# Designing a nanobody against excinuclease ABC subunit C

Target, bacterial excinuclease ABC subunit C (possibly a single domain): MNPVRDNQFYYVYVLRSQKNKIWYTGFTIDLRKRFKEHNNNKIGWTKNRGPFELIYYEACKDIADAKLREKYLKSGMGKRYLKNRLKRFLSLTG

Starting nanobody, numbered sequentially along the chain: EVQLVESGGGVVQPGGSLRLSCVASRITVSTESMAWYRQTPGNQRDWLATILFDGDQFYADSVKGRFTVSRDNAKNTVYLQMNSLRPEDTALYYCRDFFGSYWGQGTLVTVSS

Folding the sequences together gives this model.
């Protein structure tokens, strides 16, 4: 394998519903595609809870690192961490 | 870099109408999900309306039936048609794309007799 040609990033992302302000945390290899899928009301939990705004994402090059991060950001501790990290954005928009 | 320029604000009497415009550069509104927000002094920016990339529209309860979001892809512009305006609609109005992080400078709407 040629590591120089491997530009694949793995994304952990957070969406916020404008209807009820609830957060959704997920994992994807294609952030824009997954964002459109959530807003098309085609994906499970997010169905009929749109529209969604993308409020945060992280990218890394190892899938296991991304999956562990997703698990953390879904936890209560991870949500508290993000609320503090995004405090200016959340203060502006809720 | 991306720029969003809102215009069309002004002073209007209660019950009146205004149409706001948001002209975008360096992003294509037809492939984006675009939204309108408003802000009064000392408060957060409140979401009002969204037009998704596929054309589906969503509205906050406070404006549903009175406001309409639309776009003109040839002009790369998003609109907010505001009807039946009330004094509580007085605010600075912003457009924004939902995927990215860009805000315009806003356009002021004042509803007063």
């Amino acid at each position: 394998m040629n590591p120089v040609r491997d530009n694949q990033f793995y994304y952990v992302y957070v969406l916020r519903s404008q209807k009820n302000k609830i957060w959704y945390t997920g994992f994807t290899i294609d952030l824009r595609k997954r964002f459109k899928e959530h807003n098309n009301n085609k994906i499970g939990w997010t169905k009929n809870r749109g529209p969604f705004e993308l409020i945060y994402y992280e990218a890394c090059k190892d899938i296991a690192d991304a999956k562990l991060r997703e698990k953390y950001l879904k936890s209560g501790m991870g949500k508290r961490y993000l609320k503090n990290r995004l405090k200016r954005f959340l203060s502006l928009t809720g | 870099e991306v720029q969003l320029v809102e215009s069309g604000g002004g002073v209007v009497q209660p019950g009146g109408s205004l149409r706001l415009s948001c002209v975008a550069s360096r992003i294509t509104v037809s492939t984006e999900s675009m939204a309108w927000y408003r802000q009064t002094p000392g408060n957060q920016r409140d979401w009002l309306a969204t037009i998704l990339f596929d054309g589906d529209q969503f509205y906050a309860d406070s404006v549903k039936g009175r406001f309409t979001v639309s776009r003109d892809n040839a002009k790369n512009t998003v609109y907010l048609q505001m009807n039946s305006l009330r004094p509580e609609d007085t605010a600075l109005y912003y457009c924004r794309d939902f995927f990215g992080s860009y805000w315009g400078q806003g356009t002021l709407v004042t509803v007063s007799s």

All structures and binding outcomes here are computed predictions, not measurements.

## 1. F53→K, F58→L, F98→Y

The binder is altered by F53→K, F58→L and F98→Y, and its predicted grip loosens greatly. In the starting design, our first incumbent, binder F53 lies against target K36 and N40, and binder F58 against target G50 and P51. Binder F98, in CDR3, meets target Q18, P51, F52 and E53. The variant has no reliable modelled pose, so we cannot tell which swap is responsible.

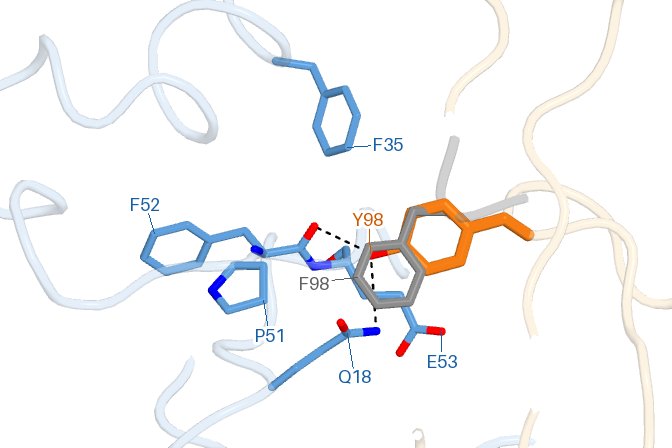
Binder F98→Y, with the old side chain gray, the new one orange, and target Q18, F35, P51, F52 and E53 blue. The close-ups each come from a single predicted structure, whose polar contacts are dashed; some don't hold up in repeat predictions, and the text doesn't count them.

## 2. T50→W, R96→M, F99→Y

For the T50→W, R96→M, F99→Y variant, predicted binding shows a large loss relative to the incumbent. No trustworthy pose emerges, but the old contacts suggest possible causes. Tryptophan may be too large where binder T50 meets target P51. Methionine cannot keep the salt bridge from binder R96 to target E53. Tyrosine adds a hydroxyl where binder F99 occupies a largely hydrophobic patch formed by target L31, R32, F35 and L54.

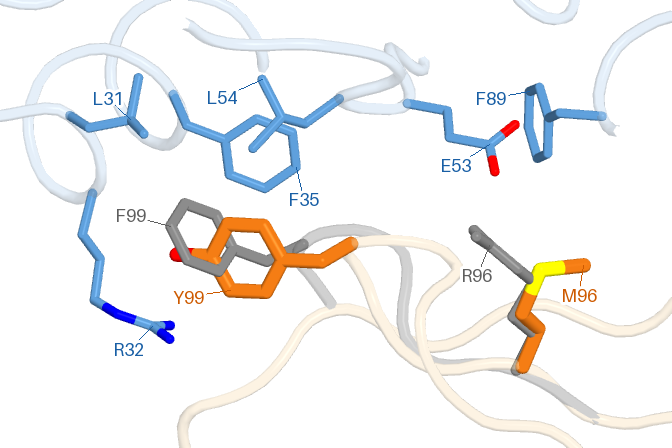
Binder F99→Y and R96→M, overlaid on the incumbent's pose, with target L31, R32, F35, E53 and L54.

## 3. S33→T, T50→F, F58→W

I'd call S33→T, T50→F and F58→W a heavy loser for predicted binding. Binder S33, in CDR1, only grazes target F35, while CDR2 residues T50 and F58 both rest on target P51. Every swap adds bulk, so crowding is plausible, though the variant cannot be placed well enough to check.

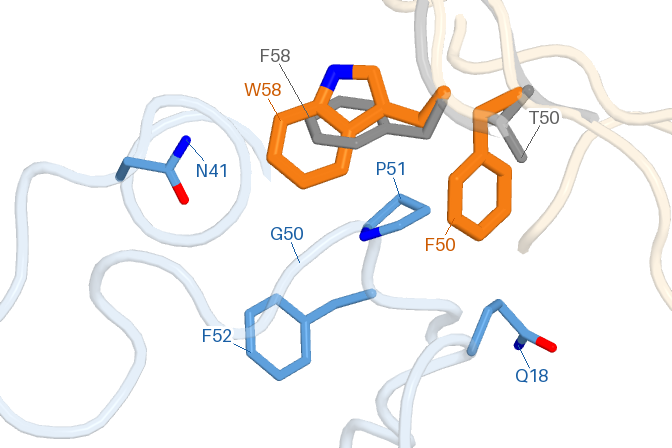
Binder F58→W and T50→F, overlaid on the incumbent's pose, with target Q18, N41, G50 and P51.

## 4. T50→I, F53→L, F58→L

Versus the incumbent, the T50→I, F53→L, F58→L variant is predicted to be much the weaker binder. CDR2 gives up a hydroxyl and its phenyl rings where it faces target K36, N40, G50 and P51. The resulting pose is uncertain, but hydrophobicity alone seems insufficient for this surface.

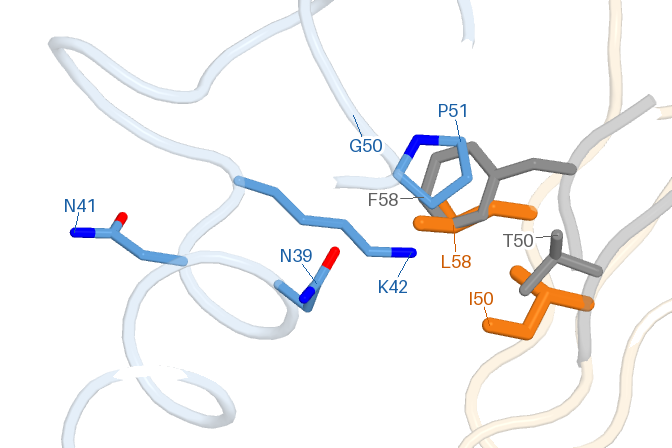
Binder F58→L and T50→I with target N39, N41, G50 and P51.

## 5. T28→I, F58→Y, F98→L

The binder receives T28→I, F58→Y and F98→L, and its modelled hold weakens sharply. Binder T28, in CDR1, has no lasting target contact, whereas binder F58 and F98 both touch target P51. Without a dependable pose, we cannot separate a direct interface effect from a change in the shape of CDR1.

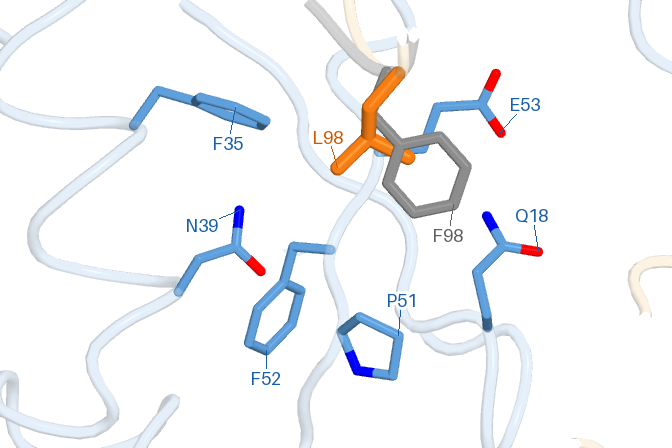
Binder F98→L, overlaid on the incumbent's pose, with target Q18, F35, P51 and E53.

## 6. T31→K, T50→N

With T31→K and T50→N, the computed result is a large loss of binding. Binder T31 sits at the edge of target R32 and K36, so a lysine there could be repelled. Asparagine at binder position 50 lacks threonine's methyl group, which may suit the ring of target P51. Both ideas are tentative, since the variant finds no convincing pose.

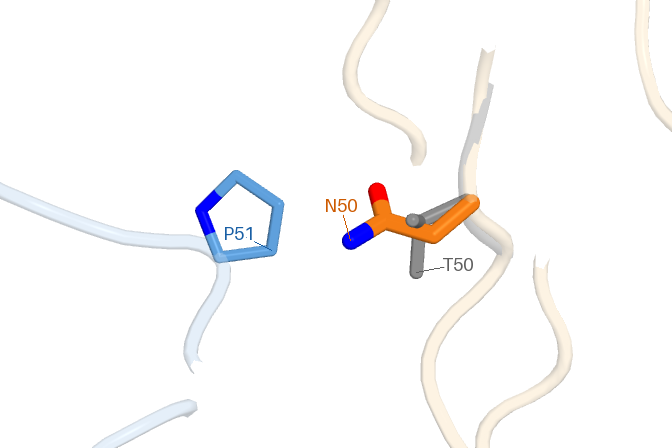
Binder T50→N, overlaid on the incumbent's pose, with target P51.

## 7. E32→K, F98→W

I'd call E32→K with F98→W a loser for predicted binding, though a less severe one than the earlier variants. Binder E32 forms a salt bridge with target R32, and lysine would turn that attraction into repulsion. Tryptophan may also crowd the space by target Q18 and P51. The pose is unresolved, and neither swap is tested alone.

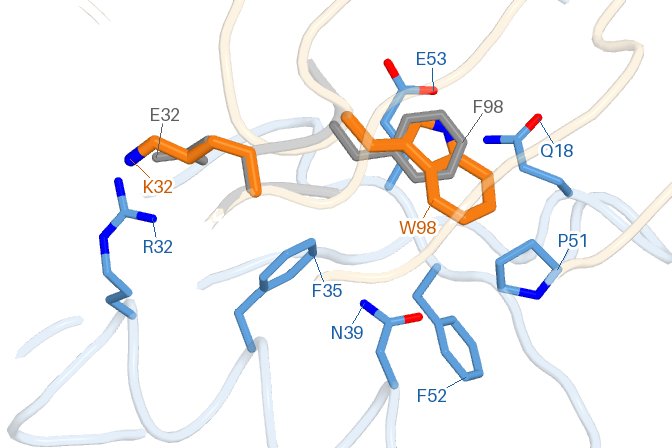
Binder F98→W and E32→K, overlaid on the incumbent's pose, with target Q18, R32, P51 and E53.

## 8. R96→E, F99→L

Against the incumbent, the R96→E, F99→L variant is expected to bind far more weakly. Glutamate puts a negative charge where binder R96 pairs with target E53, and leucine offers less surface to the patch around target F35 and L54. Either could hurt, and there is no reliable pose to decide between them.

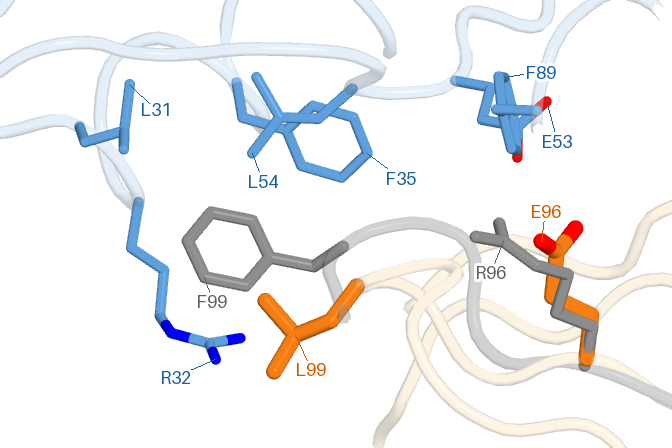
Binder F99→L and R96→E, overlaid on the incumbent's pose, with target L31, F35, E53 and L54.

## 9. R96→L

The binder is altered by R96→L alone, and its predicted grip loosens greatly. This single swap leaves no credible pose, which isolates binder R96 as important. The likely reason is its salt bridge to target E53, which leucine cannot make, any more than the earlier methionine or glutamate can. The starting design remains the incumbent.

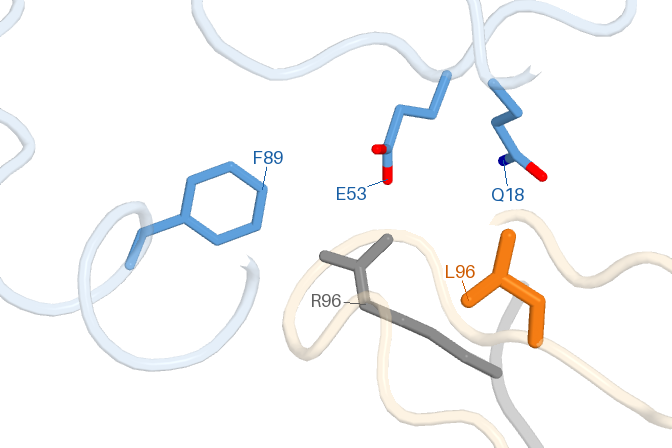
Binder R96→L with target Q18, E53 and F89.

## 10. F53→W, F58→Y, F98→L

For the F53→W, F58→Y, F98→L variant, predicted binding shows a gain, and it becomes the incumbent. Binder W53 lays a broader ring against target K36 and N40, and binder Y58 stays on target P51. Binder L98 touches target Q18, F35 and E53 and preserves the backbone hydrogen bond with target L54. New hydrogen bonds link binder W47 and T50 to target Q18, and the backbone of binder T31 to target K36.

Variant 5 also carries F58→Y and F98→L. The difference must therefore come from adding W53, keeping T28, or both.

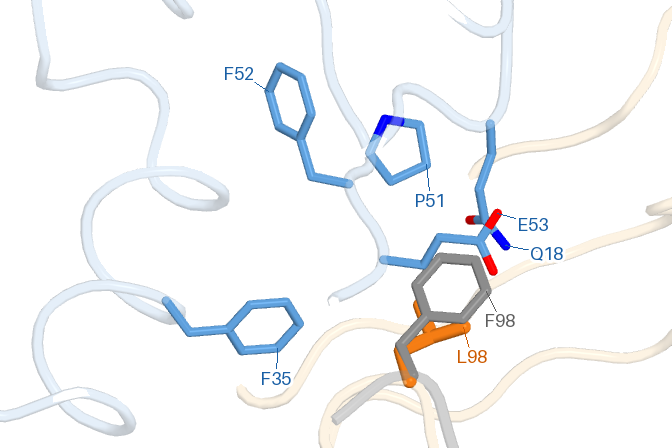
Binder F98→L with target Q18, F35, P51, F52 and E53.

## 11. D56→K, G100→Y

I'd call D56→K with G100→Y a winner for predicted binding, and both swaps carry forward. Neither old residue contacts the target consistently. Now binder K56 brushes target N41, and binder Y100 brushes target R32. The backbone hydrogen bond of binder T31 shifts from target K36 to R32. Such light changes do not really explain the gain.

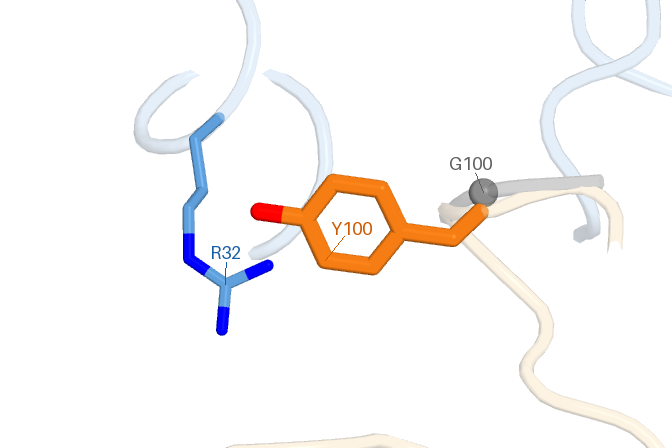
Binder G100→Y with target R32.

## 12. L98→R

Versus the incumbent, the L98→R variant is predicted to be a far weaker binder. Arginine still meets target Q18 and E53, and it hydrogen-bonds to the backbone of target F52. However, the backbone pairing with target L54 disappears, as do the bonds from binder W47 and T50 to target Q18. The long, charged side chain probably disturbs the way CDR3 lies along the target's strand.

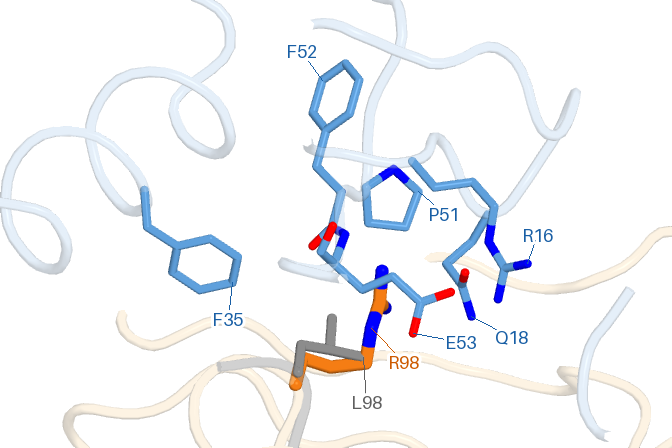
Binder L98→R with target R16, Q18, F52 and E53.

## 13. S33→A

The binder is altered by S33→A, and its predicted grip tightens, giving a new incumbent. Serine has no steady contact in the preceding design, whereas alanine settles against target F35. Removing the hydroxyl probably gives that aromatic ring a better nonpolar partner without adding bulk. Binder W53 also reaches target F35 and hydrogen-bonds to target N40, while the backbone of binder T31 regains its bond to target K36.

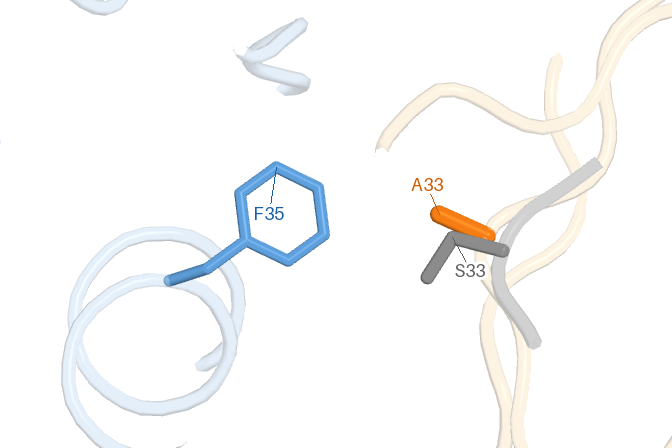
Binder S33→A with target F35.

## 14. Y58→S, Y100→L

For Y58→S with Y100→L, computed binding is roughly at parity with the incumbent, which stays in place. Binder Y58 hydrogen-bonds to target N41 and covers target G50 and P51; serine keeps only the P51 contact. Binder L100 skims target R32 much as tyrosine does, and binder T31 loses its backbone bond to that arginine. Neither tyrosine appears essential here.

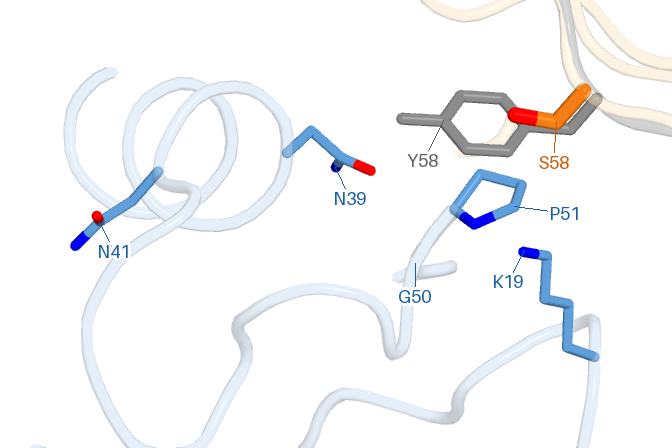
Binder Y58→S with target N39, N41, G50 and P51.

## 15. L52→F, D54→W, F99→M

I'd call L52→F, D54→W and F99→M a loser for predicted binding. CDR2 actually gains contacts: binder F52 extends beyond target N39 to F35 and P51, and binder W54 lies over target K36, N39 and N40. But binder M99 touches only target M1 and F35, giving up target L31, R32 and L54. The salt bridge from binder E32 to target R32 also goes. The wider CDR2 footprint apparently cannot repay these losses.

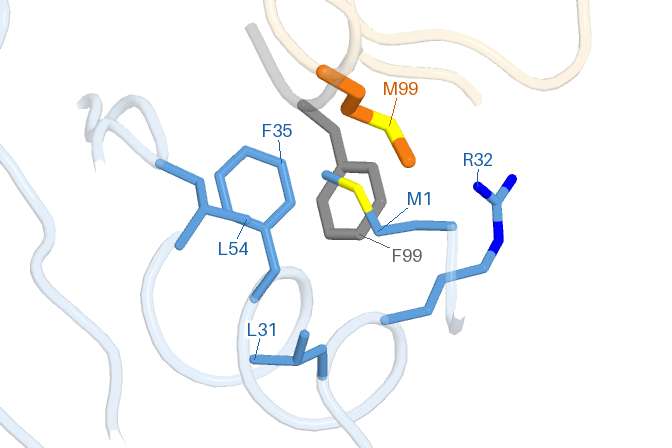
Binder F99→M with target M1, L31, R32, F35 and L54.

## 16. F99→S, Y100→W

Beside the incumbent, the F99→S, Y100→W variant is expected to bind much more weakly. Binder S99 scarcely reaches target R32 and F35, and binder W100 finds no stable contact. Binder A33 also leaves target F35, and framework Y37 loses its hydrogen bond to target E53. The likeliest cause is the emptied hydrophobic patch, which the neighbouring tryptophan does not fill.

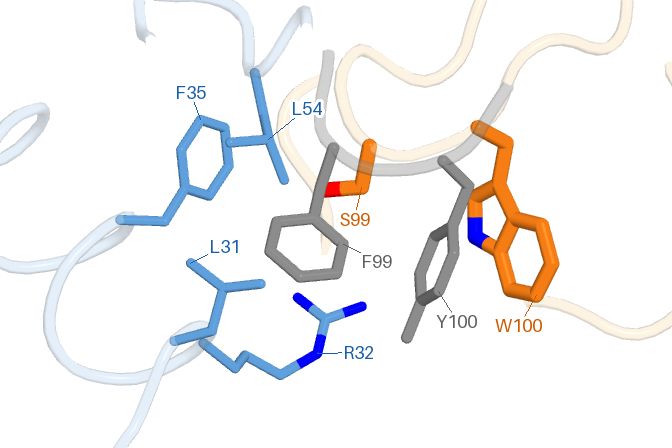
Binder F99→S and Y100→W with target L31, R32, F35 and L54.

## 17. T31→Y, A33→W, D54→H

The binder takes on T31→Y, A33→W and D54→H, and its modelled hold weakens greatly. Binder W33 spreads across target R32, F35, K36 and N39, and binder H54 hydrogen-bonds to target N40. Yet binder W53 loses target F35 and N39, binder Y31 lacks the backbone bond to target K36, and binder Y37 releases target E53. The new tryptophan may displace its neighbours, though its effect is not isolated.

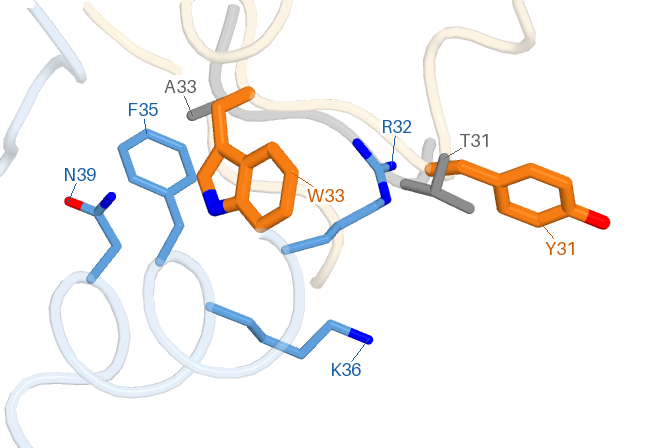
Binder A33→W and T31→Y with target R32, F35, K36 and N39.

## 18. T31→D, T50→I, Y58→L

With T31→D, T50→I and Y58→L, predicted binding shows a large loss. Aspartate might seem suited to target R32 and K36, but it forms no salt bridge and keeps only the backbone bond to target R32. Binder I50 and L58 still touch target P51, although the hydrogen bond to target N41 is gone, and binder Y37, W47 and L52 also lose contacts. Since variant 14 tolerates losing Y58, suspicion falls more on the threonine swaps.

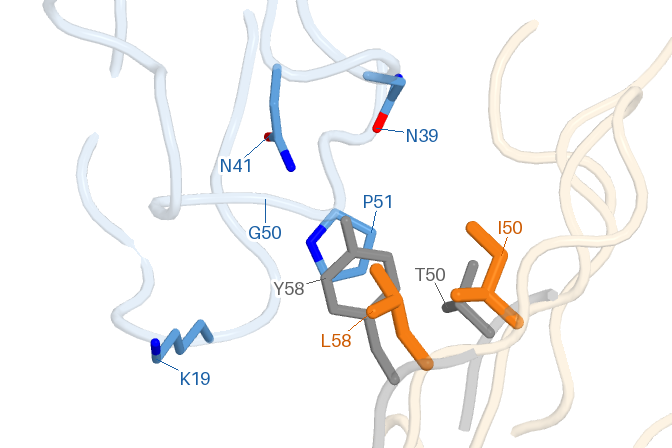
Binder Y58→L and T50→I with target K19, N39, N41, G50 and P51.

## 19. L98→I, F99→S

Versus the incumbent, the L98→I, F99→S variant is predicted to be far the weaker binder. Binder I98 retains target E53 but loses target Q18 and the backbone bond to target L54. Binder S99 merely grazes target F35. The contacts lost at binder T31, A33 and Y37 match those in variant 16, pointing to the shared serine. Isoleucine's branch near the backbone may add to the damage.

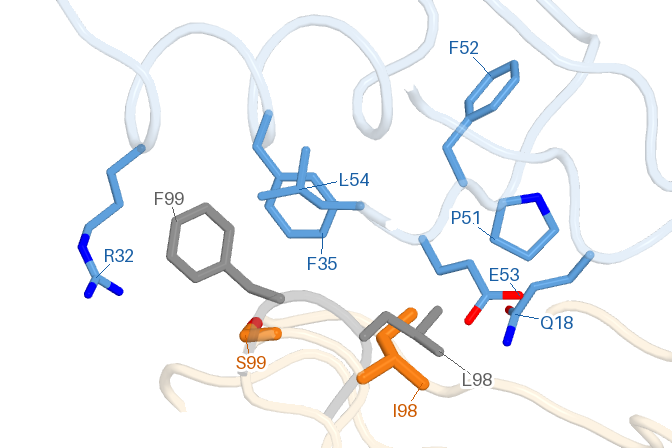
Binder L98→I and F99→S with target Q18, F35, E53 and L54.

## What this target wants

The best design is variant 13: EVQLVESGGGVVQPGGSLRLSCVASRITVSTEAMAWYRQTPGNQRDWLATILWDGKQYYADSVKGRFTVSRDNAKNTVYLQMNSLRPEDTALYYCRDLFYSYWGQGTLVTVSS

It carries S33→A, F53→W, D56→K, F58→Y, F98→L and G100→Y, and is predicted to bind far better than the start, with a confidently modelled interface.

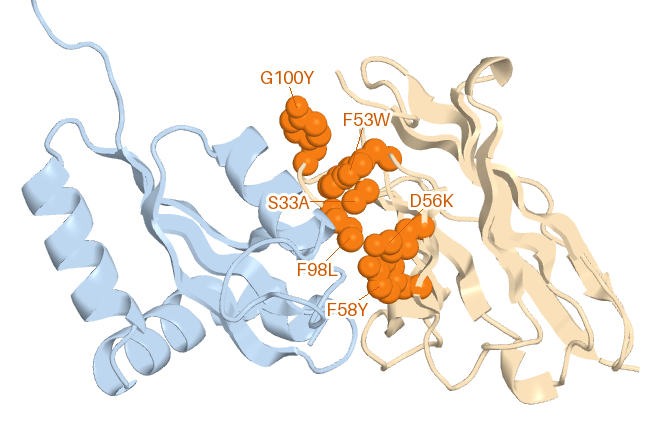
The final complex, with the target pale blue, the binder pale orange, and side chains that differ from the start as orange spheres.

The predictions favor a binder anchored by CDR3. Position 96 wants arginine opposite target E53, and position 99 wants phenylalanine against target L31, R32, F35 and L54. Between them, leucine at 98 preserves the backbone pairing with target L54, as the original phenylalanine does.

Along the target's helix, they favor an acidic binder E32 facing target R32, a small nonpolar binder A33 against target F35, and a broad aromatic binder W53 over target F35, K36, N39 and N40. Binder T31 and T50 are best kept, although their replacements come only alongside other swaps. The framework contributes too: binder Y37 and W47 meet target Q18, while binder Q44, R45 and W103 hold the target's L90 to T93 stretch. Binder positions 58 and 100 appear more forgiving.

The predictions argue against removing or reversing the salt-bridge charges, replacing binder F99, putting arginine at binder position 98, or adding bulk at binder positions 33 and 50. They favor new contacts that leave the central ones in place.